# Editing a minibinder against a DUF4116 domain-containing protein

The target is a DUF4116 domain-containing protein from Eubacteriales.

Target sequence: MPERPEVIKMRENAHDRQYVLENVSKEGGLLDYAGEEMKDDREIALAAVHNNPEALEYVSDRLKADREIVYDSVSEVGWTYCYAKENLLNDKELLMAGLKKTGQILYFASPEMRDDKEVVMLAATNKPIIIKFASGRLREDKEIGLSAMKSNKNCYEFLGPSLKQDEDILAIKNG

Starting binder sequence: MTEAEADLEEMRRLIEEIRSIGSLNRETVRKAFKLQERAKNIAARMAKEEDDPEAVEKAKKLYEEFLEAFEELWESN

All structures and changes in binding described here were computed, not measured.

## Ala6 to Tyr, Asn25 to Thr, Arg26 to Pro and Tyr63 to Lys

The binder's Arg26, at the start of helix 2, hydrogen-bonded to the backbone of target Cys82 and lay against Phe108. Binder Asn25 grazed target Tyr107, while Ala6 and Tyr63 had no lasting contact.

This variant showed better predicted binding and became the parent, the best design so far and the base for further edits. Pro26 rested on target Tyr107 and Tyr6 reached target Met1; Thr25 still grazed Tyr107, and Lys63 made no steady contact. The added packing may have helped, but no single edit could be credited.

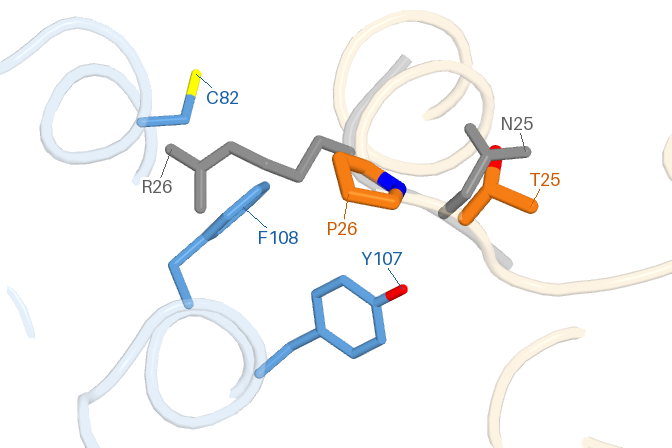
Arg26 to Pro and Asn25 to Thr near target Cys82, Tyr107 and Phe108, with old side chains gray, new ones orange and target residues blue. In every panel, a dashed line is a polar contact in that particular model; the discussion ignores those that don't recur across predictions.

## Thr25 to Val, Val29 to Met, Phe33 to Leu and Lys34 to His

On binder helix 2, Val29 touched target Tyr107 and Phe108, Phe33 covered Trp79, Thr102 and Gln104, and Lys34 lay on Trp79 while forming a salt bridge with Glu57. Binder Thr25 skimmed target Tyr107.

In this variant, the modelled interaction was weakened, so the parent stayed. Leu33 lost target Thr102 and His34 lost the salt bridge. These losses probably outweighed the gains, which included Met29 reaching target Gln104.

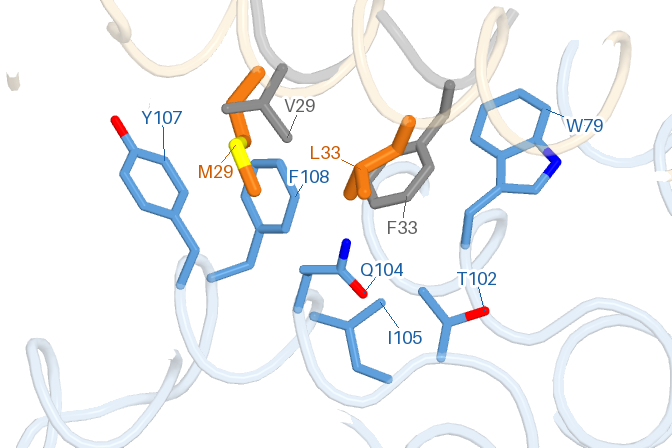
Phe33 to Leu and Val29 to Met beside target Trp79, Thr102, Gln104, Tyr107 and Phe108.

## Leu24 to Lys, Val29 to Phe, Trp74 to Ile and Glu75 to Phe

Trp74, on binder helix 3, nestled among target Gln104, Tyr107, Ile130 and Phe133, with a backbone hydrogen bond to Lys132. Binder Glu75 touched target Ile129. The binder's Leu24 and Val29 both met target Tyr107, and Val29 also met Phe108.

Relative to the parent, these edits made the predicted interaction much weaker and were dropped. Ile74 only brushed the target, and Lys24 put a positive charge near target Lys132. Phe75 took over many of the tryptophan's partners, but apparently could not compensate.

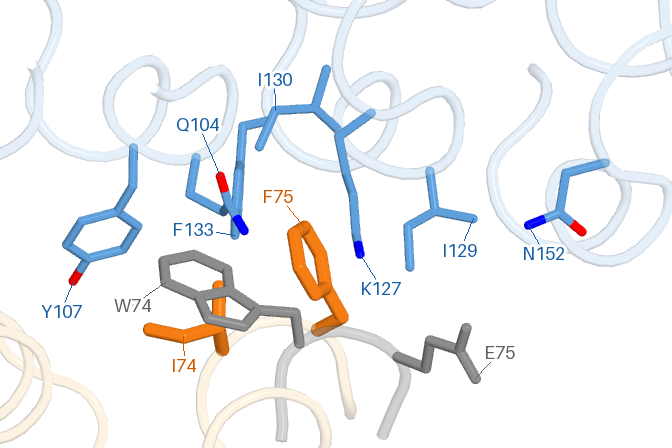
Glu75 to Phe and Trp74 to Ile among target Gln104, Ile129, Ile130 and Phe133.

## Glu71 to Asp and Glu75 to Asp

On binder helix 3, Glu71 formed a salt bridge with target Lys127, and Glu75 leaned on target Ile129.

With both side chains shortened, the variant was predicted to match the parent, which was retained. Asp71 kept the salt bridge, while Asp75 only skimmed the target. This suggested that either acid could serve at 71 and that the packing at 75 contributed little.

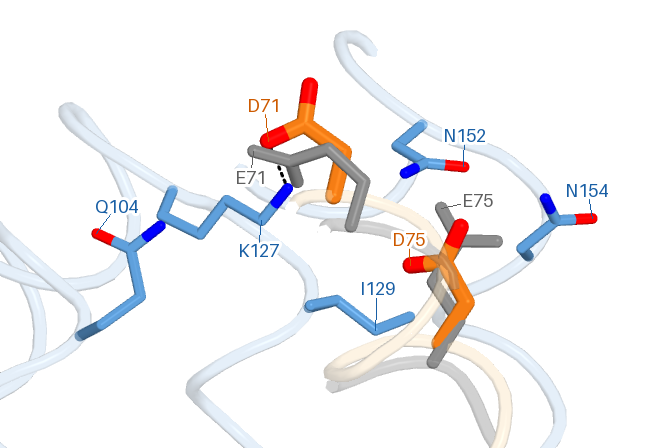
Glu75 to Asp and Glu71 to Asp near target Lys127 and Ile129.

## Glu37 to Gln

Glu37, on binder helix 2, lay against target Trp79 and hydrogen-bonded to it. It also pressed close to target Glu54, another negative charge.

The variant outperformed the parent in the predictions and replaced it. Gln37 kept the packing and the hydrogen bond, and binder Phe33 gained contact with target Cys82 and Ile105. Glutamine has nearly the shape of glutamate but is neutral, so the likely benefit was relief of repulsion without loss of fit.

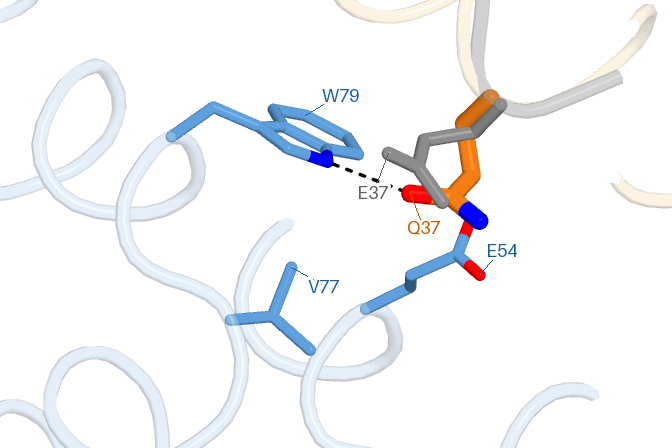
Glu37 to Gln beside target Glu54, Val77 and Trp79.

## Phe33 to Leu, Glu71 to Ile, Trp74 to Gln and Asn77 to Ser

The binder's Phe33 and Trp74 filled the target patches around Trp79 and Phe133, respectively. Binder Glu71 paired with target Lys127, and the terminal Asn77 made a backbone hydrogen bond to target Lys132.

This variant showed far poorer predicted binding and was discarded. It could not be placed reliably on the target, so its contacts were unknown. Removing both large rings along with a salt bridge plausibly left too little to hold it.

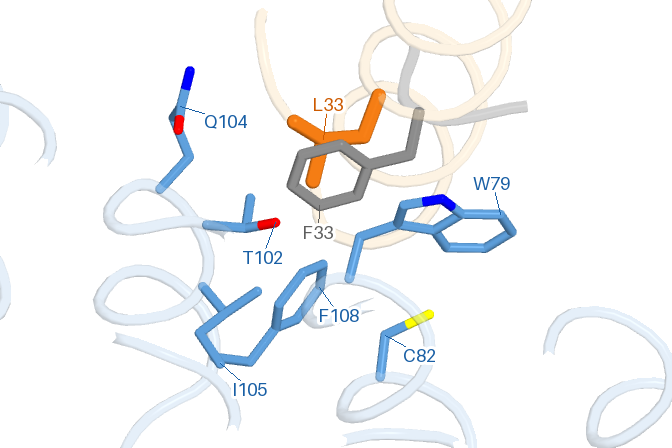
Phe33 to Leu with target Trp79, Cys82, Thr102, Gln104, Ile105 and Phe108.

## Glu3 to Lys

Glu3, near the start of binder helix 1, had no steady contact with the target.

In this variant, the computed interaction was preserved, and the edit was not adopted. Lys3 also stayed clear of the target, probably too far away for the charge reversal to matter.

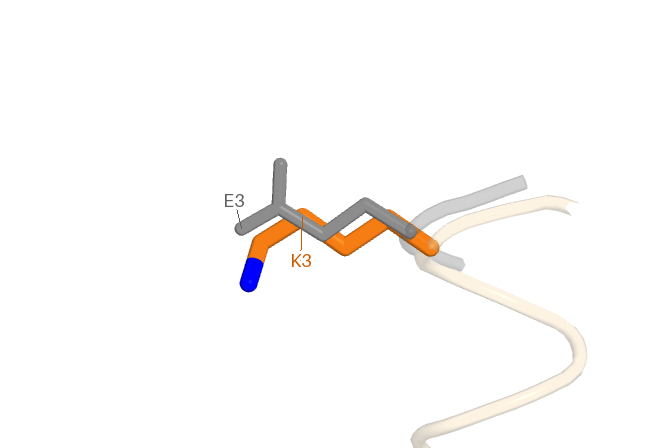
Glu3 to Lys, with no target residue near enough to draw.

## Phe33 to Tyr and Gln37 to Ile

Binder Phe33 sat among target Trp79, Cys82, Thr102, Gln104 and Ile105. One helical turn along, Gln37 touched target Glu54 and hydrogen-bonded to Trp79.

Relative to the parent, the pair made the predicted interaction much weaker and was rejected. Tyr33 kept only target Trp79 and Thr102, Ile37 could not form the hydrogen bond, and binder Lys34 slipped off Trp79. The tyrosine hydroxyl may have been hard to fit, though either edit could have contributed.

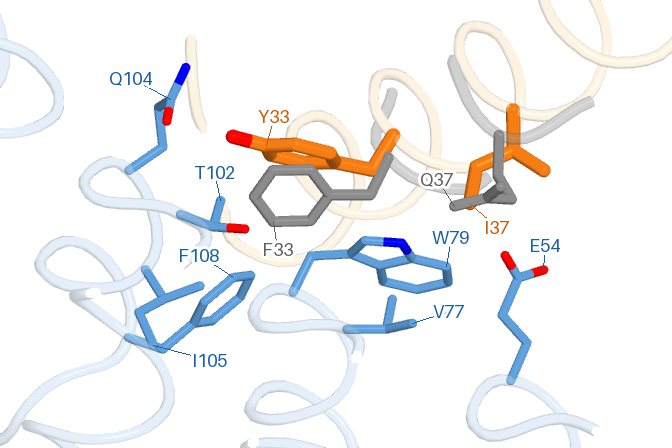
Phe33 to Tyr and Gln37 to Ile near target Glu54, Trp79, Thr102 and Ile105.

## Pro26 to Glu

Pro26 opened binder helix 2 and rested on target Tyr107.

With glutamate there, the variant was expected to bind about as well as the parent, which kept its place. Glu26 lay against target Phe108 instead. Trading one aromatic neighbor for another seemed to cost nothing, so proline itself was probably not essential.

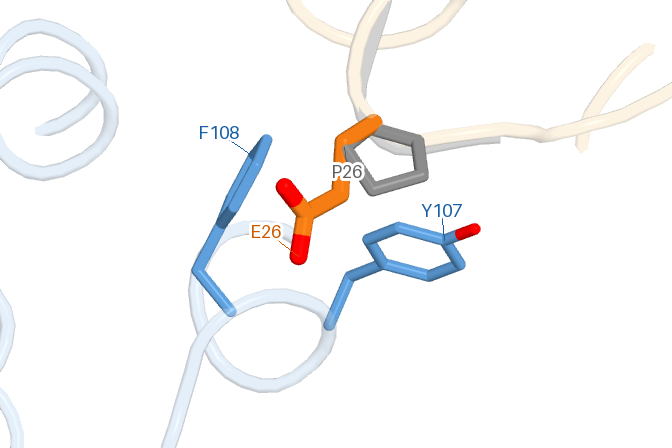
Pro26 to Glu beside target Tyr107 and Phe108.

## Pro26 to Gly, Lys34 to Phe, Glu71 to Asp and Glu75 to Gln

Binder Lys34 lay across target Trp79 and paired with target Glu57. The binder's Pro26, Glu71 and Glu75 met target Tyr107, Lys127 and Ile129, respectively.

The variant underperformed the parent in the predictions and was set aside. Asp71 and Gln75 kept their partners, but Phe34 had no lasting contact, Gly26 made only glancing ones, and binder Phe33 lost target Cys82 and Ile105. The cost therefore probably arose on helix 2.

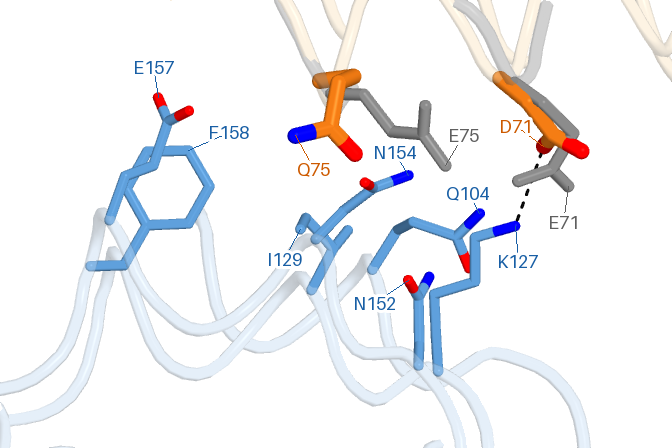
Glu75 to Gln and Glu71 to Asp near target Lys127, Ile129 and Asn154.

## Tyr6 to His and Phe33 to Tyr

Tyr6, on binder helix 1, touched target Met1, while Phe33 occupied the patch beside target Trp79.

This variant showed far poorer predicted binding, leaving the parent in place. His6 lost target Met1, and Tyr33 again lost Cys82, Gln104 and Ile105. Binder Lys34 and Gln37 both came away from target Trp79. A similar disruption in both Tyr33 variants pointed to the added hydroxyl, although that edit was never made alone.

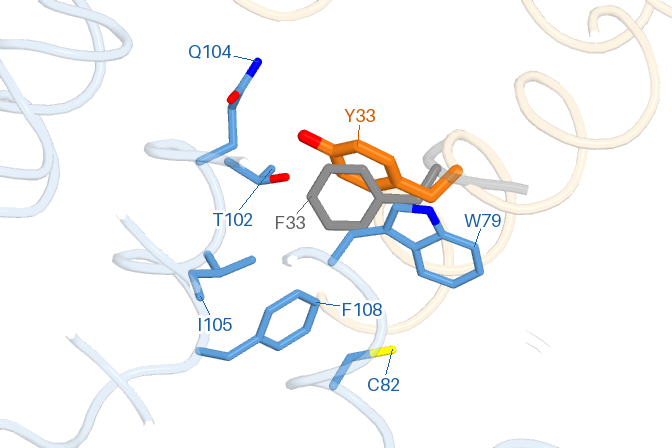
Phe33 to Tyr among target Trp79, Cys82, Thr102, Gln104 and Ile105.

## Lys31 to Glu, Gln37 to Arg, Trp74 to Leu and Asn77 to Gln

Binder Gln37 hydrogen-bonded to target Trp79, Trp74 lay against target Ile130, Phe133 and their neighbors, and Asn77 made its backbone bond to target Lys132. Binder Lys31 had no steady partner.

In this variant, the modelled interaction was greatly weakened, and the edits were abandoned. No trustworthy bound arrangement emerged. Leucine may have been too small to replace tryptophan, and arginine too long for position 37, but the effects could not be separated.

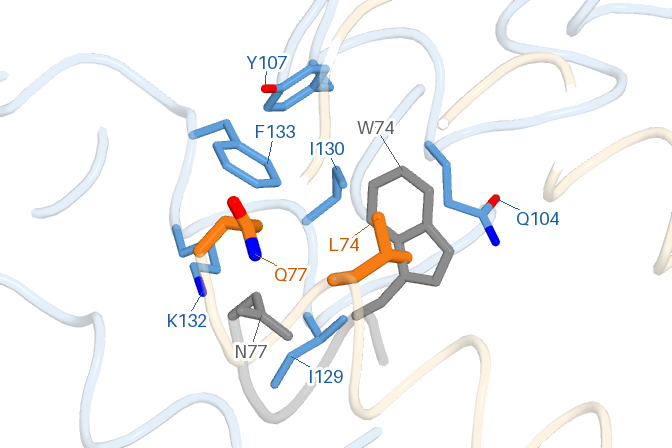
Trp74 to Leu and Asn77 to Gln near target Tyr107, Ile130, Lys132 and Phe133.

## Glu64 to Ala and Phe70 to Tyr

Both positions lay on binder helix 3, where Phe70 brushed target Gln104 and Glu64 made no lasting contact.

Relative to the parent, these edits made the predicted interaction stronger, and the variant became the new parent. Tyr70 still only brushed Gln104 and Ala64 remained out of contact, although binder Phe33 now reached target Phe108. The edited residues' own contacts did not explain the gain.

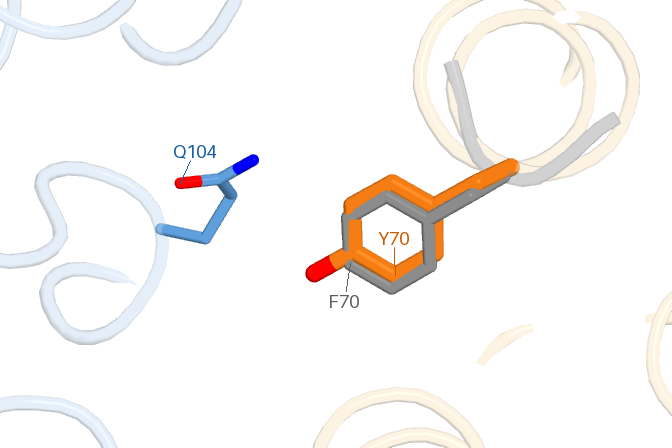
Phe70 to Tyr next to target Gln104.

## Glu57 to Ala and Ser76 to Asn

The binder's own Glu57, on helix 3, had no steady contact with the target. Binder Ser76, at the end of that helix, grazed target Lys132.

With these edits, the variant was predicted to equal the parent, and neither was kept. Ala57 stayed away from the target and Asn76 touched it just as lightly, suggesting that both positions were peripheral.

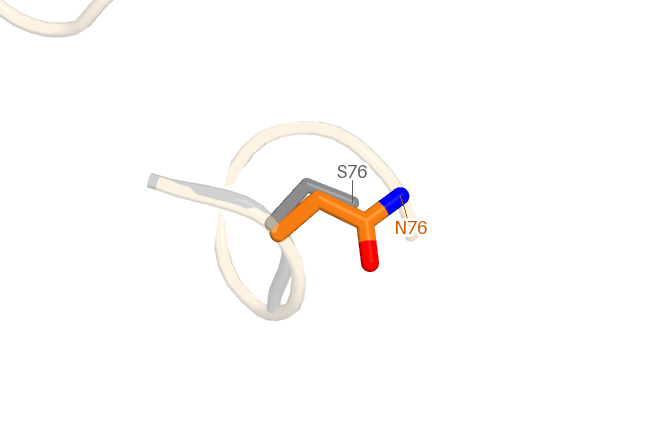
Ser76 to Asn, with no target residue within drawing range.

## Arg45 to Gln

Arg45 sat late in binder helix 2, without a lasting target contact.

The variant performed like the parent in the predictions and was not taken forward. Gln45 found no partner either, so the lost charge presumably played little part at the interface.

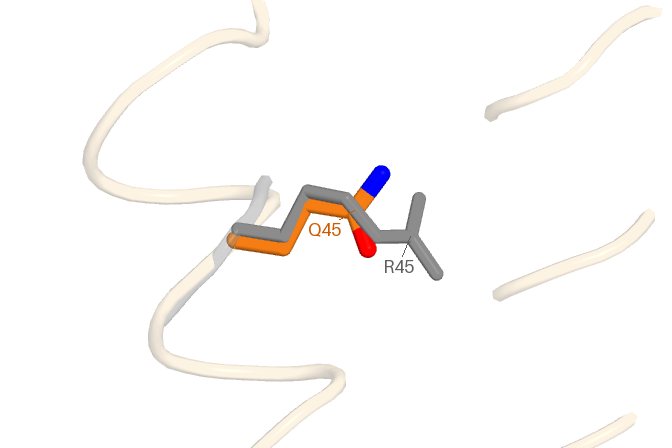
Arg45 to Gln, with no target residue close enough to show.

## Phe33 to Ala, Tyr70 to Thr, Glu71 to Ala and Glu75 to Asp

Binder Phe33 now spanned the target from Trp79 to Phe108. On binder helix 3, Tyr70 skimmed target Gln104, Glu71 paired with Lys127, and Glu75 touched Ile129 and hydrogen-bonded to Asn154.

This variant showed far poorer predicted binding, and the parent stood. Ala33 retained only target Trp79, Thr70 and Ala71 lost contact, and Asp75 lost its hydrogen bond. The binder's Leu24 and Arg30 also lost their hydrogen bonds to the target. Removing the central ring and a salt bridge probably loosened the wider interface.

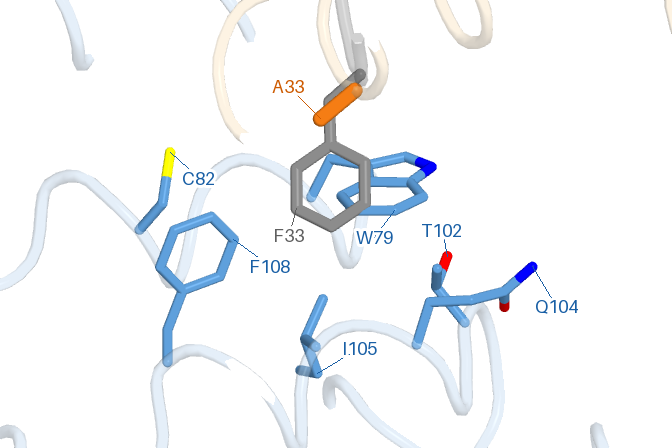
Phe33 to Ala facing target Trp79, Cys82, Thr102, Gln104, Ile105 and Phe108.

## Tyr6 to Phe, Arg30 to His, Phe33 to His and Lys34 to Gln

Binder Arg30 hydrogen-bonded to the backbone of target Cys82 and touched Phe108. On the same binder helix, Phe33 filled its patch and Lys34 bridged to target Glu57. Binder Tyr6 by now only grazed target Met1.

In this variant, the predicted interaction was greatly weakened, so the parent remained. Its position on the target was too uncertain to read contacts from. A smaller, more polar ring at 33, with both flanking positive charges removed, likely undermined the grip of helix 2.

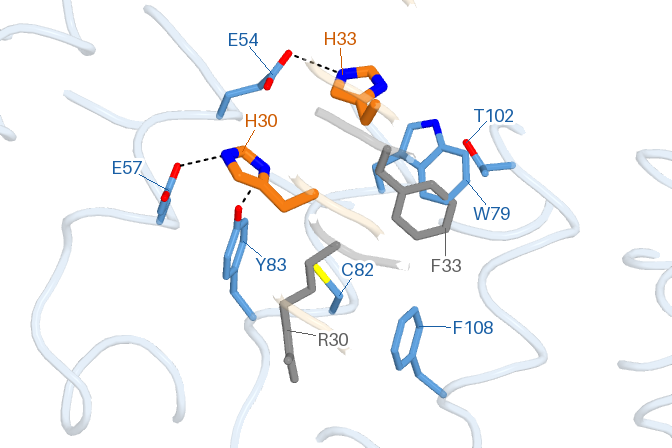
Phe33 to His and Arg30 to His near target Glu57, Trp79, Cys82 and Phe108.

## The final design and what the target wants

The best design carried Ala6 to Tyr, Asn25 to Thr, Arg26 to Pro, Glu37 to Gln, Tyr63 to Lys, Glu64 to Ala and Phe70 to Tyr. It was predicted to bind far better than the starting design, with a confidently modelled interface.

Final binder sequence: MTEAEYDLEEMRRLIEEIRSIGSLTPETVRKAFKLQQRAKNIAARMAKEEDDPEAVEKAKKLKAEFLEAYEELWESN

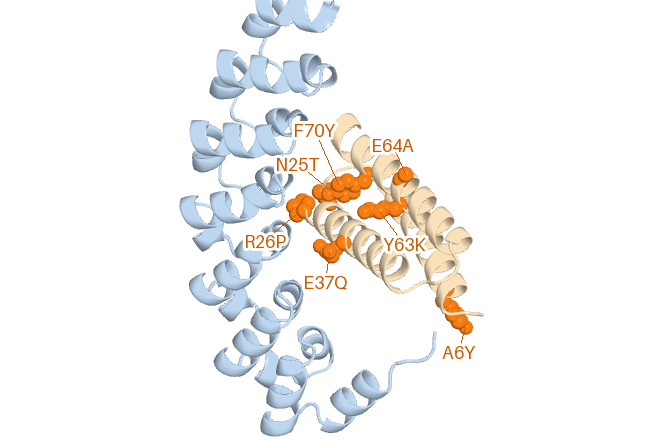
The final complex, with the target pale blue, the binder pale orange and side chains that differ from the start as orange spheres.

The predictions favor two aromatic anchors on the binder: phenylalanine at 33, against target Trp79, Cys82, Ile105 and Phe108, and tryptophan at 74, against target Tyr107, Ile130 and Phe133. Every variant that replaced either fared worse, even with tyrosine at 33, though each carried other edits too.

Around these anchors, the predictions favor a neutral, hydrogen-bonding glutamine at binder position 37, the only gain traced to a single edit. They also favor lysine at 34 for target Glu57 and either acid at 71 for target Lys127. The binder's Leu24 and Val29 supply nonpolar cover for target Tyr107, and Arg30 reaches the backbone of target Cys82. Binder positions 26 and 75 appear more tolerant, and edits away from the interface at 3, 45 and 57 made no clear difference.

The changes to avoid, according to these predictions, are shrinking the anchors or making them polar, breaking the salt bridges, and placing a negative charge beside target Glu54 or, less certainly, a positive one beside target Lys132.